Student: The target is the C-terminal domain-containing protein of the chromosomal replication initiator DnaA type from Sphingobacterium, possibly just one domain of it. The site lies on its helices, and the binder is a nanobody.

Target: MTKQQIIAKVAEVLGFSVDELLTKGRKTDVVYARYITMSILRVEGFSDNDIADVFTQWTLNNIANHCREVFDSLISYNRKFKDMYLKAAKAVEDLDDEIQNEKKSA

Starting nanobody: EVQLVESGGGLVQPGRSLTLSCAASGFSFRYAETGWYRQAPGKQRELVAAIFGVSTNYADSVKGRFTISRDNAKNSIYLQMNSLRPEDTALYYCAAGDYSRGLEYWGQGTQVTVSS

Structure prediction before any mutation:
């Protein structure tokens, strides 16, 4: 899976555009979706540099430190945030399965 | 079928270290809320450490001494236990939540005994 495929799937399943995720904004749910997207990219093996290449309005230091700290805090206590993360993670897992099946059929 | 298999337990002296491992088959850890729990005889099972995505959480009694990690390529989680104390003596279990099925999976446990 590419970074672009993951970002698009997370945006779709959480109800946002890719542009909303990649542009600074103050809507709480978009901010949550952004932290979730960064975390999923890390789980899929993308580095903080790889993330910064797409989230160009954030510094590498912010991505590597602040964004991780906020995710760690929210995932520990915020039920809505955890539900959003689990929904997005499931969708990314399903996308990976779809991509692998298409490769077998091709 | 899902299997979680713990290893690395044993008898050690206070102040020493152990590394516990848990390997999963039939289930992927990378998106799961997973962790280590422990139960001493006559006590309730308690959370020791959890990992969920890239986020970790620890019981207060083990913070600074224990470290949880995950290796996605090996589909395994680990618990590095340093500065072991007699009160860490327990049966240690690996556990994971399967969000898509609403199920929890548990290993059979590995014994850790800290004694002189």
């Amino acid at each position: 899976m590419t970074k672009q495929q993951i970002i698009a799937k997370v945006a779709e399943v959480l109800g946002f555009s890719v542009d909303e995720l990649l542009t600074k904004g103050r809507k709480t749910d978009v901010v949550y979706a952004r932290y979730i997207t960064m975390s999923i990219l890390r789980v899929e093996g993308f580095s903080d540099n790889d993330i910064a290449d797409v989230f160009t309005q954030w510094t590498l230091n912010n991505i590597a430190n602040h964004c991780r700290e906020v995710f760690d805090s929210l995932i520990s206590y915020n039920r809505k945030f955890k539900d959003m993360y689990l929904k997005a993670a499931k969708a990314v897992e399903d996308l990976d399965d779809e991509i692998q099946n298409e490769k077998k059929s091709a | 079928e899902v299997q979680l298999v713990e290893s690395g337990g044993g008898l050690v002296q206070p102040g020493r270290s152990l590394t516990l491992s848990c390997a999963a088959s039939g289930f992927s850890f990378r998106y799961a809320e997973t962790g280590w729990y422990r139960q001493a005889p006559g006590k309730q099972r308690e959370l020791v450490a959890a990992i969920f995505g890239v986020s970790t959480n620890y019981a207060d009694s083990v913070k600074g001494r224990f470290t949880i990690s995950r290796d996605n390529a090996k589909n395994s989680i680990y618990l590095q236990m340093n500065s072991l104390r007699p009160e860490d003596t327990a049966l240690y279990y690996c556990a994971a939540g399967d969000y898509s099925r609403g199920l929890e999976y548990w290993g059979q446990g590995t014994q850790v005994t800290v004694s002189s």

How do they meet?

Tutor: The structures and binding effects are all computed, not measured, and may be mistaken. Numbering is sequential along each chain, not by an antibody scheme.

In the binder's CDR1 loop, R30 and Y31 sit against target V43 and nearby acidic residues, while E33 pairs with target K82. In CDR2, F52 rests on target I75, K82, Y85 and L86, V54 touches target R42 and V43, and S55 hydrogen-bonds to target D72. In CDR3, Y99 meets target L86.

Student: What does R30E+G53V do? R30 touches target V43 and forms salt bridges with E44 and D96; G53, in CDR2, grazes target V43 and Y85.

Tutor: Predicted affinity falls, and no reliable pose emerges. Glutamate probably repels the target's acids, though valine may also crowd the interface.

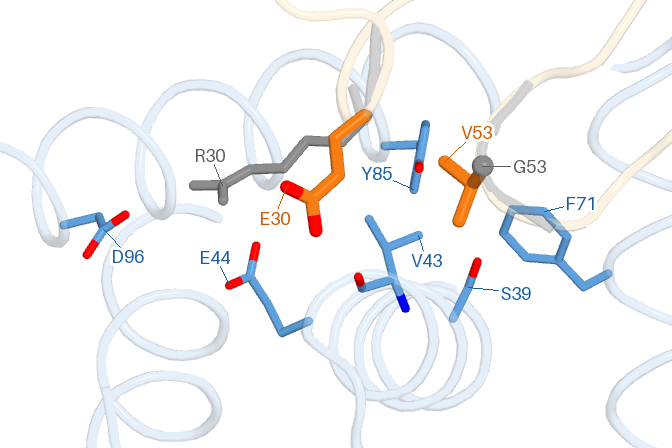
R30E+G53V overlaid on the earlier pose, with old side chains gray, new ones orange, and target residues, including V43, E44 and D96, blue. Each close-up shows one of several predicted models, with close polar atoms joined by dashes; a bond that most other predictions lack is treated as absent in the text.

Student: And R30Y+Y31R? Beside R30 and its salt bridges, Y31 lies against target V43, A89 and E93 and hydrogen-bonds to E44.

Tutor: This variant is inferior by the score and cannot be placed confidently. The charge and the ring apparently cannot trade places.

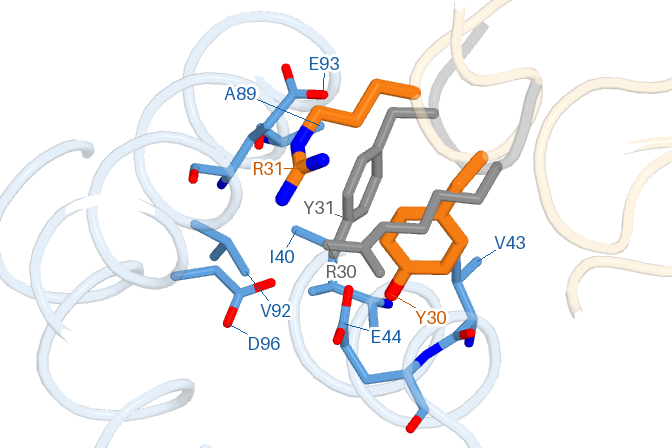
R30Y+Y31R overlaid on the earlier pose, near target V43, E44 and E93.

Student: What about S28Y, where the CDR1 serine just brushes target E93?

Tutor: Predicted affinity falls. The pose is uncertain, but a bulky neutral ring may suit this acidic patch poorly.

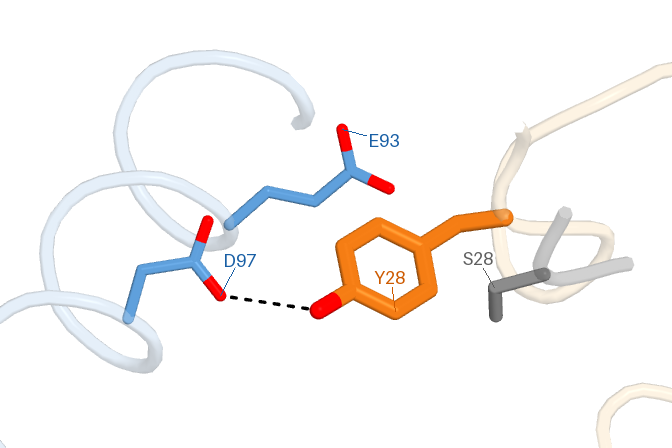
S28Y beside target E93 and D97.

Student: S28R+S55F replaces that same serine and the one hydrogen-bonded to target D72. How does it fare?

Tutor: It is inferior to the start by the score, with no dependable pose. Phenylalanine cannot keep that hydrogen bond, a plausible cost, although the changes are not separated.

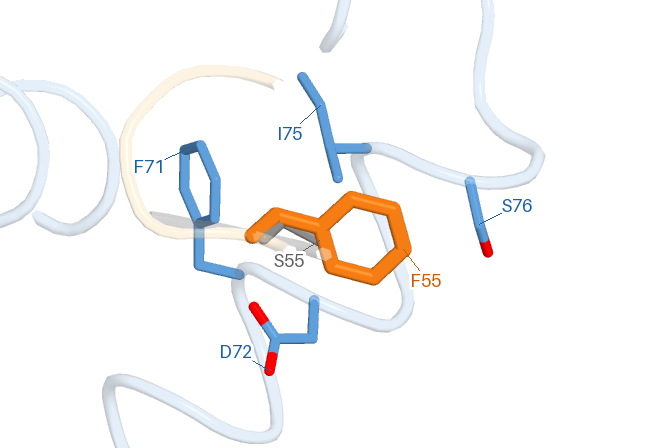
S55F among target F71, D72, I75 and S76.

Student: Suppose Y31V alone replaces the ring lying on target V43, A89 and E93?

Tutor: Predicted affinity falls, and the placement is unclear. Valine is hydrophobic, but probably too short to cover the same surface.

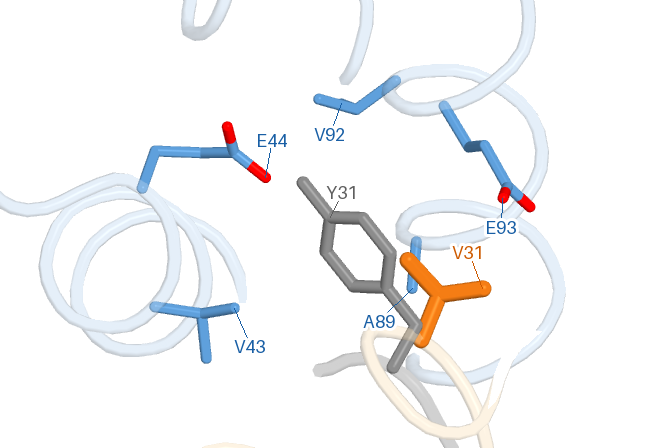
Y31V near target V43, A89 and E93.

Student: Tyrosine also hydrogen-bonds to target E44. What about Y31S, which has a hydroxyl too?

Tutor: By the score it is inferior, again without a trustworthy pose. A hydroxyl so near the backbone presumably replaces neither tyrosine's reach nor its packing.

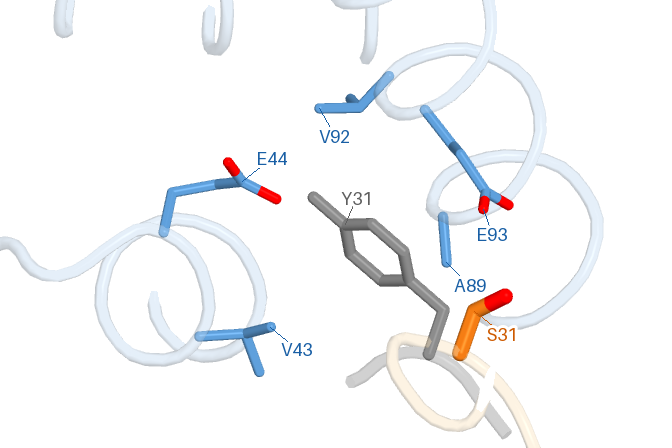
Y31S near target V43, E44 and A89.

Student: What happens with S28R+K at position 30, that is, S28R+R30K? S28 skims target E93, while R30 pairs with target E44 and D96.

Tutor: Predicted affinity rises, making this the best design so far, and both changes carry forward. R28 forms salt bridges with target E93 and D97. K30 keeps target V43 and E44 but gives up D96. Spreading positive charge across the acidic patch likely helps, though this comparison credits only the pair.

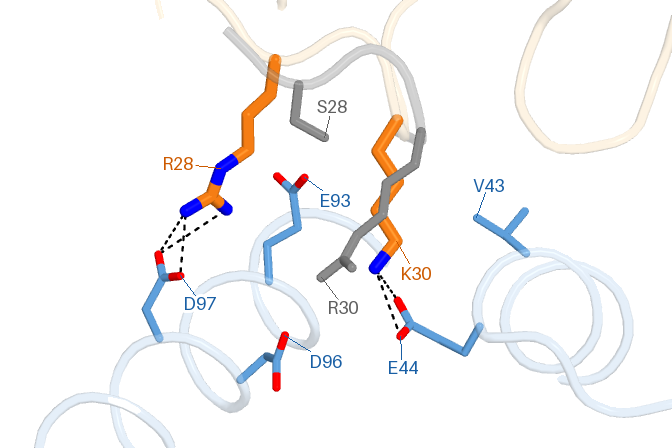
S28R+R30K facing target E44, E93, D96 and D97.

Student: From there, what about K30V+G53W? K30 pairs with target E44, and G53 lightly touches target V43 and Y85.

Tutor: Predicted affinity falls sharply, and the pose shifts. W53 packs against target V43, F71 and I75 and hydrogen-bonds to D72, while V30 keeps only target V43. Binder R28 trades its salt bridges for one with target E44 and a backbone hydrogen bond to E93, and binder V54 leaves target R42. The lost charge and displaced loops plausibly outweigh tryptophan's new contacts.

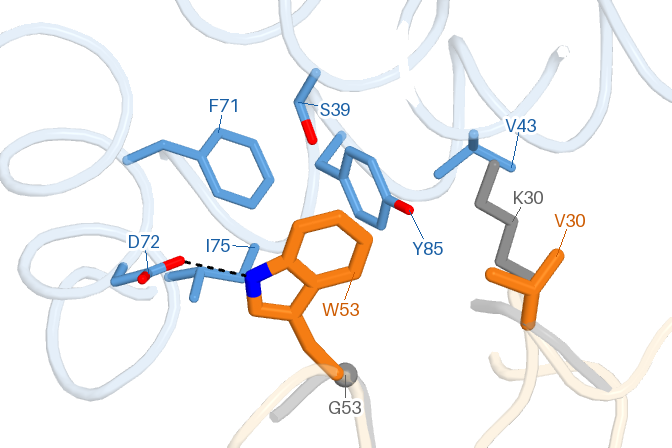
K30V+G53W near target V43, F71, D72 and I75, with the old binder overlaid on the new pose.

Student: And K30R alone, replacing the lysine on target V43 and E44?

Tutor: That is inferior by the score. R30 keeps those partners and regains target D96, but binder R28 loses its bridge to target E93. Lysine seems the better neighbor for R28, perhaps because it is less bulky.

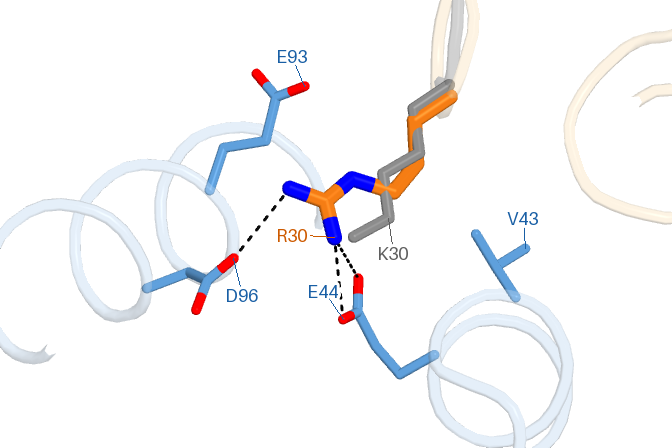
K30R with target V43, E44, E93 and D96.

Student: How does K30V+G53L do, replacing the lysine paired with target E44 and the glycine near target Y85?

Tutor: It is far inferior by the score, and no convincing pose appears. Lost charge, added bulk at position 53, or both could be responsible.

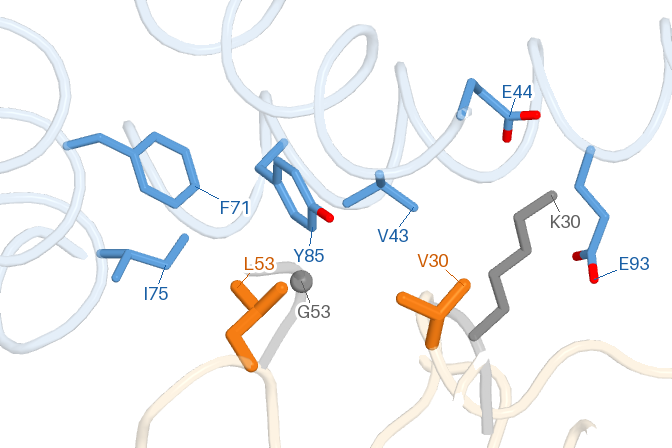
K30V+G53L near target V43, E44, F71 and Y85.

Student: What of R28Y+V54T? R28 bridges to target E93 and D97, and V54 rests on target R42 and V43.

Tutor: Predicted affinity falls steeply. Y28 hardly reaches target E93, and T54 keeps target R42 but loses V43. Losing the salt bridges probably matters, and the more polar threonine may add to the cost.

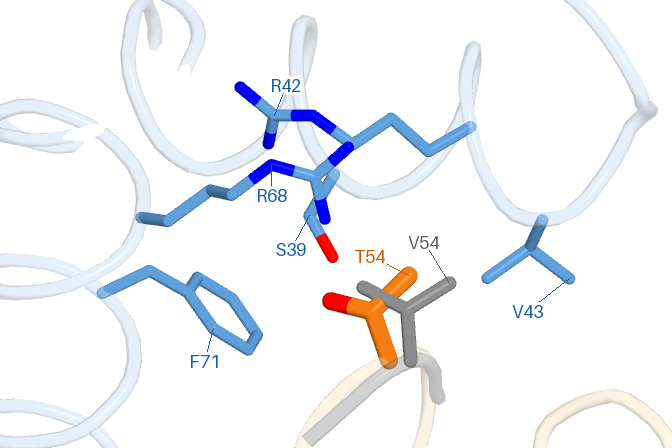
V54T beside target R42, V43 and F71.

Student: And R28Y+F52Y? Besides the bridging arginine, it changes the ring nestled among target I75, K82, Y85 and L86.

Tutor: This variant is far inferior by the score, with its placement unresolved. An added hydroxyl might suit that largely hydrophobic patch poorly, but losing R28 could explain the result by itself.

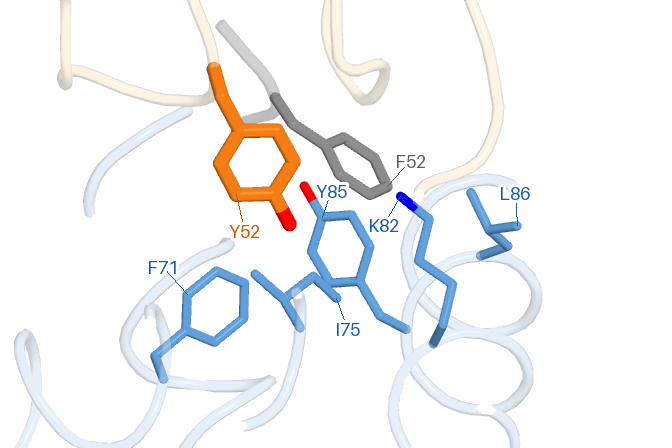
F52Y among target I75, K82, Y85 and L86.

Student: In CDR3, Y99 touches target L86 and S100 has no stable partner. What does Y99H+S100D do?

Tutor: It is superior by the score and becomes the best design so far. H99 makes no lasting contact, but D100 forms salt bridges with target R79 and K82, and binder D98 also pairs with that K82. Matching this basic patch seems to outweigh both the lost packing and binder R101 approaching the like-charged target R79.

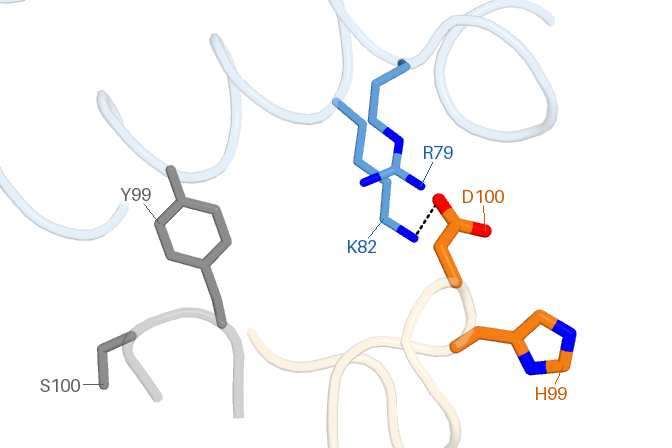
Y99H+S100D near target R79 and K82, with the old binder overlaid on the new pose.

Student: With those kept, what about R28Y+Y31F? R28 pairs with target E93 and D97; Y31 now touches target I40, V43, Y85, A89 and E93 and hydrogen-bonds to E44.

Tutor: There is a large fall in predicted affinity, and no reliable pose. The variant removes a charge and a hydroxyl that both engaged target acids, so either loss may contribute.

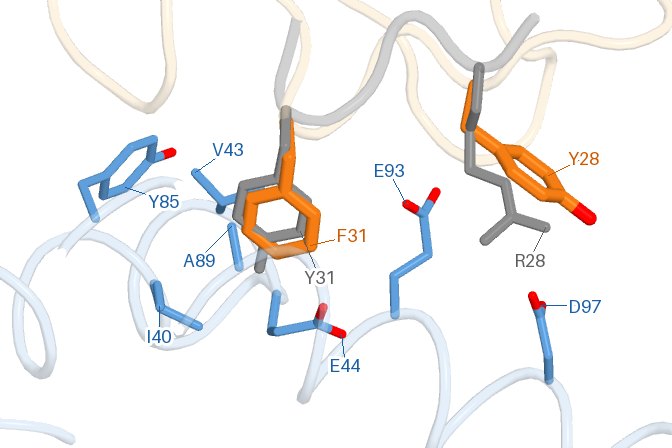
R28Y+Y31F with target V43, E44, E93 and D97.

Student: Does F29L matter? That CDR1 phenylalanine has no consistent contact with the target.

Tutor: Predicted affinity is essentially unchanged, so F29 stays. Leucine finds no steady partner either, and may simply fill the same role within the loop.

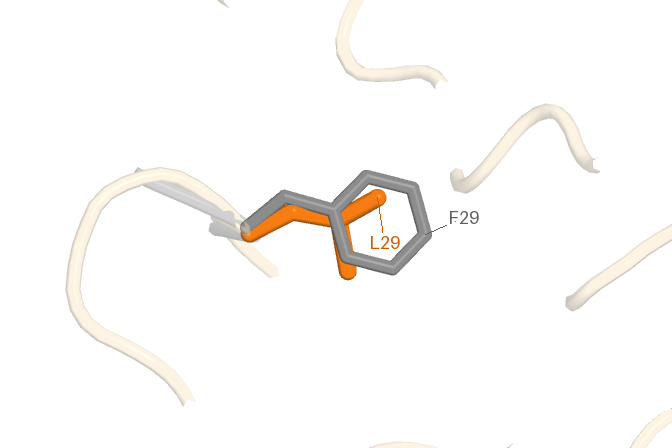
F29L, with no target residue near enough to draw.

Student: And G97K, at a CDR3 glycine that also lacks a stable target contact?

Tutor: Predicted affinity rises, and K97 joins the best design so far. It has no steady target contact itself, so the effect looks indirect, perhaps a reshaping of CDR3. Binder H99 now rests on target L86, and D100 packs and forms a salt bridge with target K90. Binder D98 and D100 release target K82, while binder R101 no longer sits near target R79, which may ease repulsion.

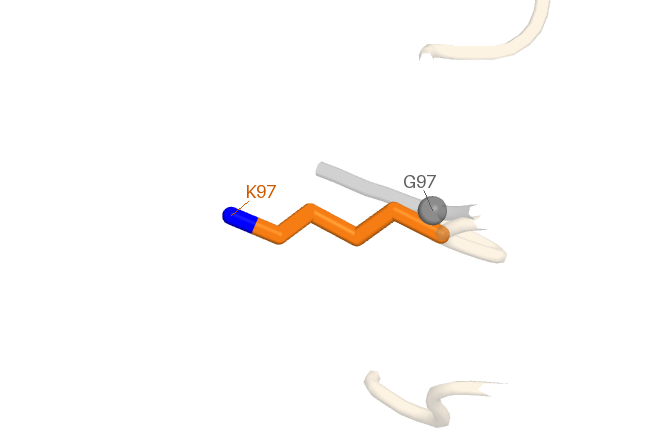
G97K, with no target residue near enough to draw.

Student: What if R28S+K30R restores the starting residues there? R28 currently engages target E93 and D97, and K30 target V43 and E44.

Tutor: The result is inferior by the score. S28 hydrogen-bonds to target E93, R30 bridges to target E44 and D96, and binder N72 gains a hydrogen bond to the backbone of target V43. These apparently do not make up for R28's salt bridges.

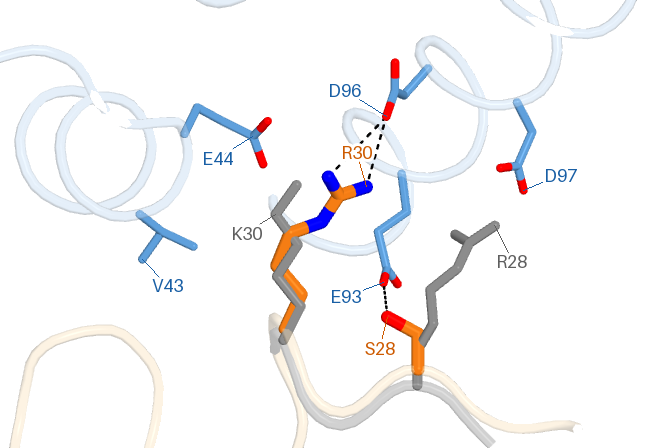
R28S+K30R facing target E44, E93, D96 and D97.

Student: How about R28K+Y31K, changing the arginine on target E93 and D97 and the tyrosine spanning target I40, V43, E44, Y85, A89 and E93?

Tutor: Predicted affinity falls a long way. K28 preserves the arginine's contacts, whereas K31 keeps only target A89 and E93. That points to the lost tyrosine, consistent with its other replacements, although this variant does not isolate it.

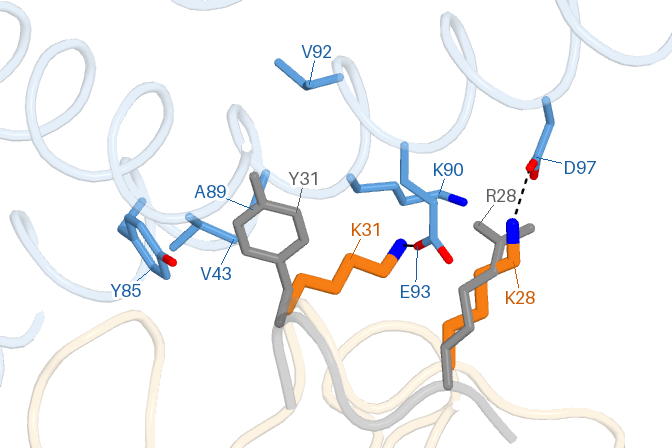
R28K+Y31K near target V43, A89, E93 and D97.

Student: Which design is best overall?

Tutor: The one carrying S28R+R30K+G97K+Y99H+S100D. It is far superior to the start by the score, and its interface is predicted with confidence.

Final nanobody: EVQLVESGGGLVQPGRSLTLSCAASGFRFKYAETGWYRQAPGKQRELVAAIFGVSTNYADSVKGRFTISRDNAKNSIYLQMNSLRPEDTALYYCAAKDHDRGLEYWGQGTQVTVSS

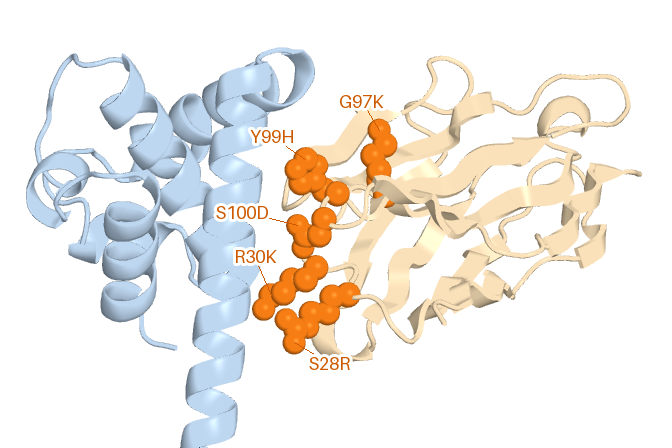
The whole final complex, with the target pale blue, the binder pale orange, and side chains that differ from the start as orange spheres.

Student: So what does this target want from a binder?

Tutor: The predictions favor a hydrophobic center flanked by matched charges. In CDR1, they favor arginine at 28 for target E93 and D97, lysine at 30 for target E44, and tyrosine at 31, whose ring packs broadly while its hydroxyl can reach that E44.

Binder F52 and V54 supply nonpolar packing, while E33 and S55 meet target K82 and D72, though none of these is tested alone. In CDR3, the favored combination is K97, H99 and D100, which sets histidine on target L86 and an acid beside target K90.

The predictions argue against replacing Y31 or removing the positive charges at 28 and 30. Less certainly, since those changes come paired with others, they also discourage bulk at 53 and 55 and added polarity at 52 and 54.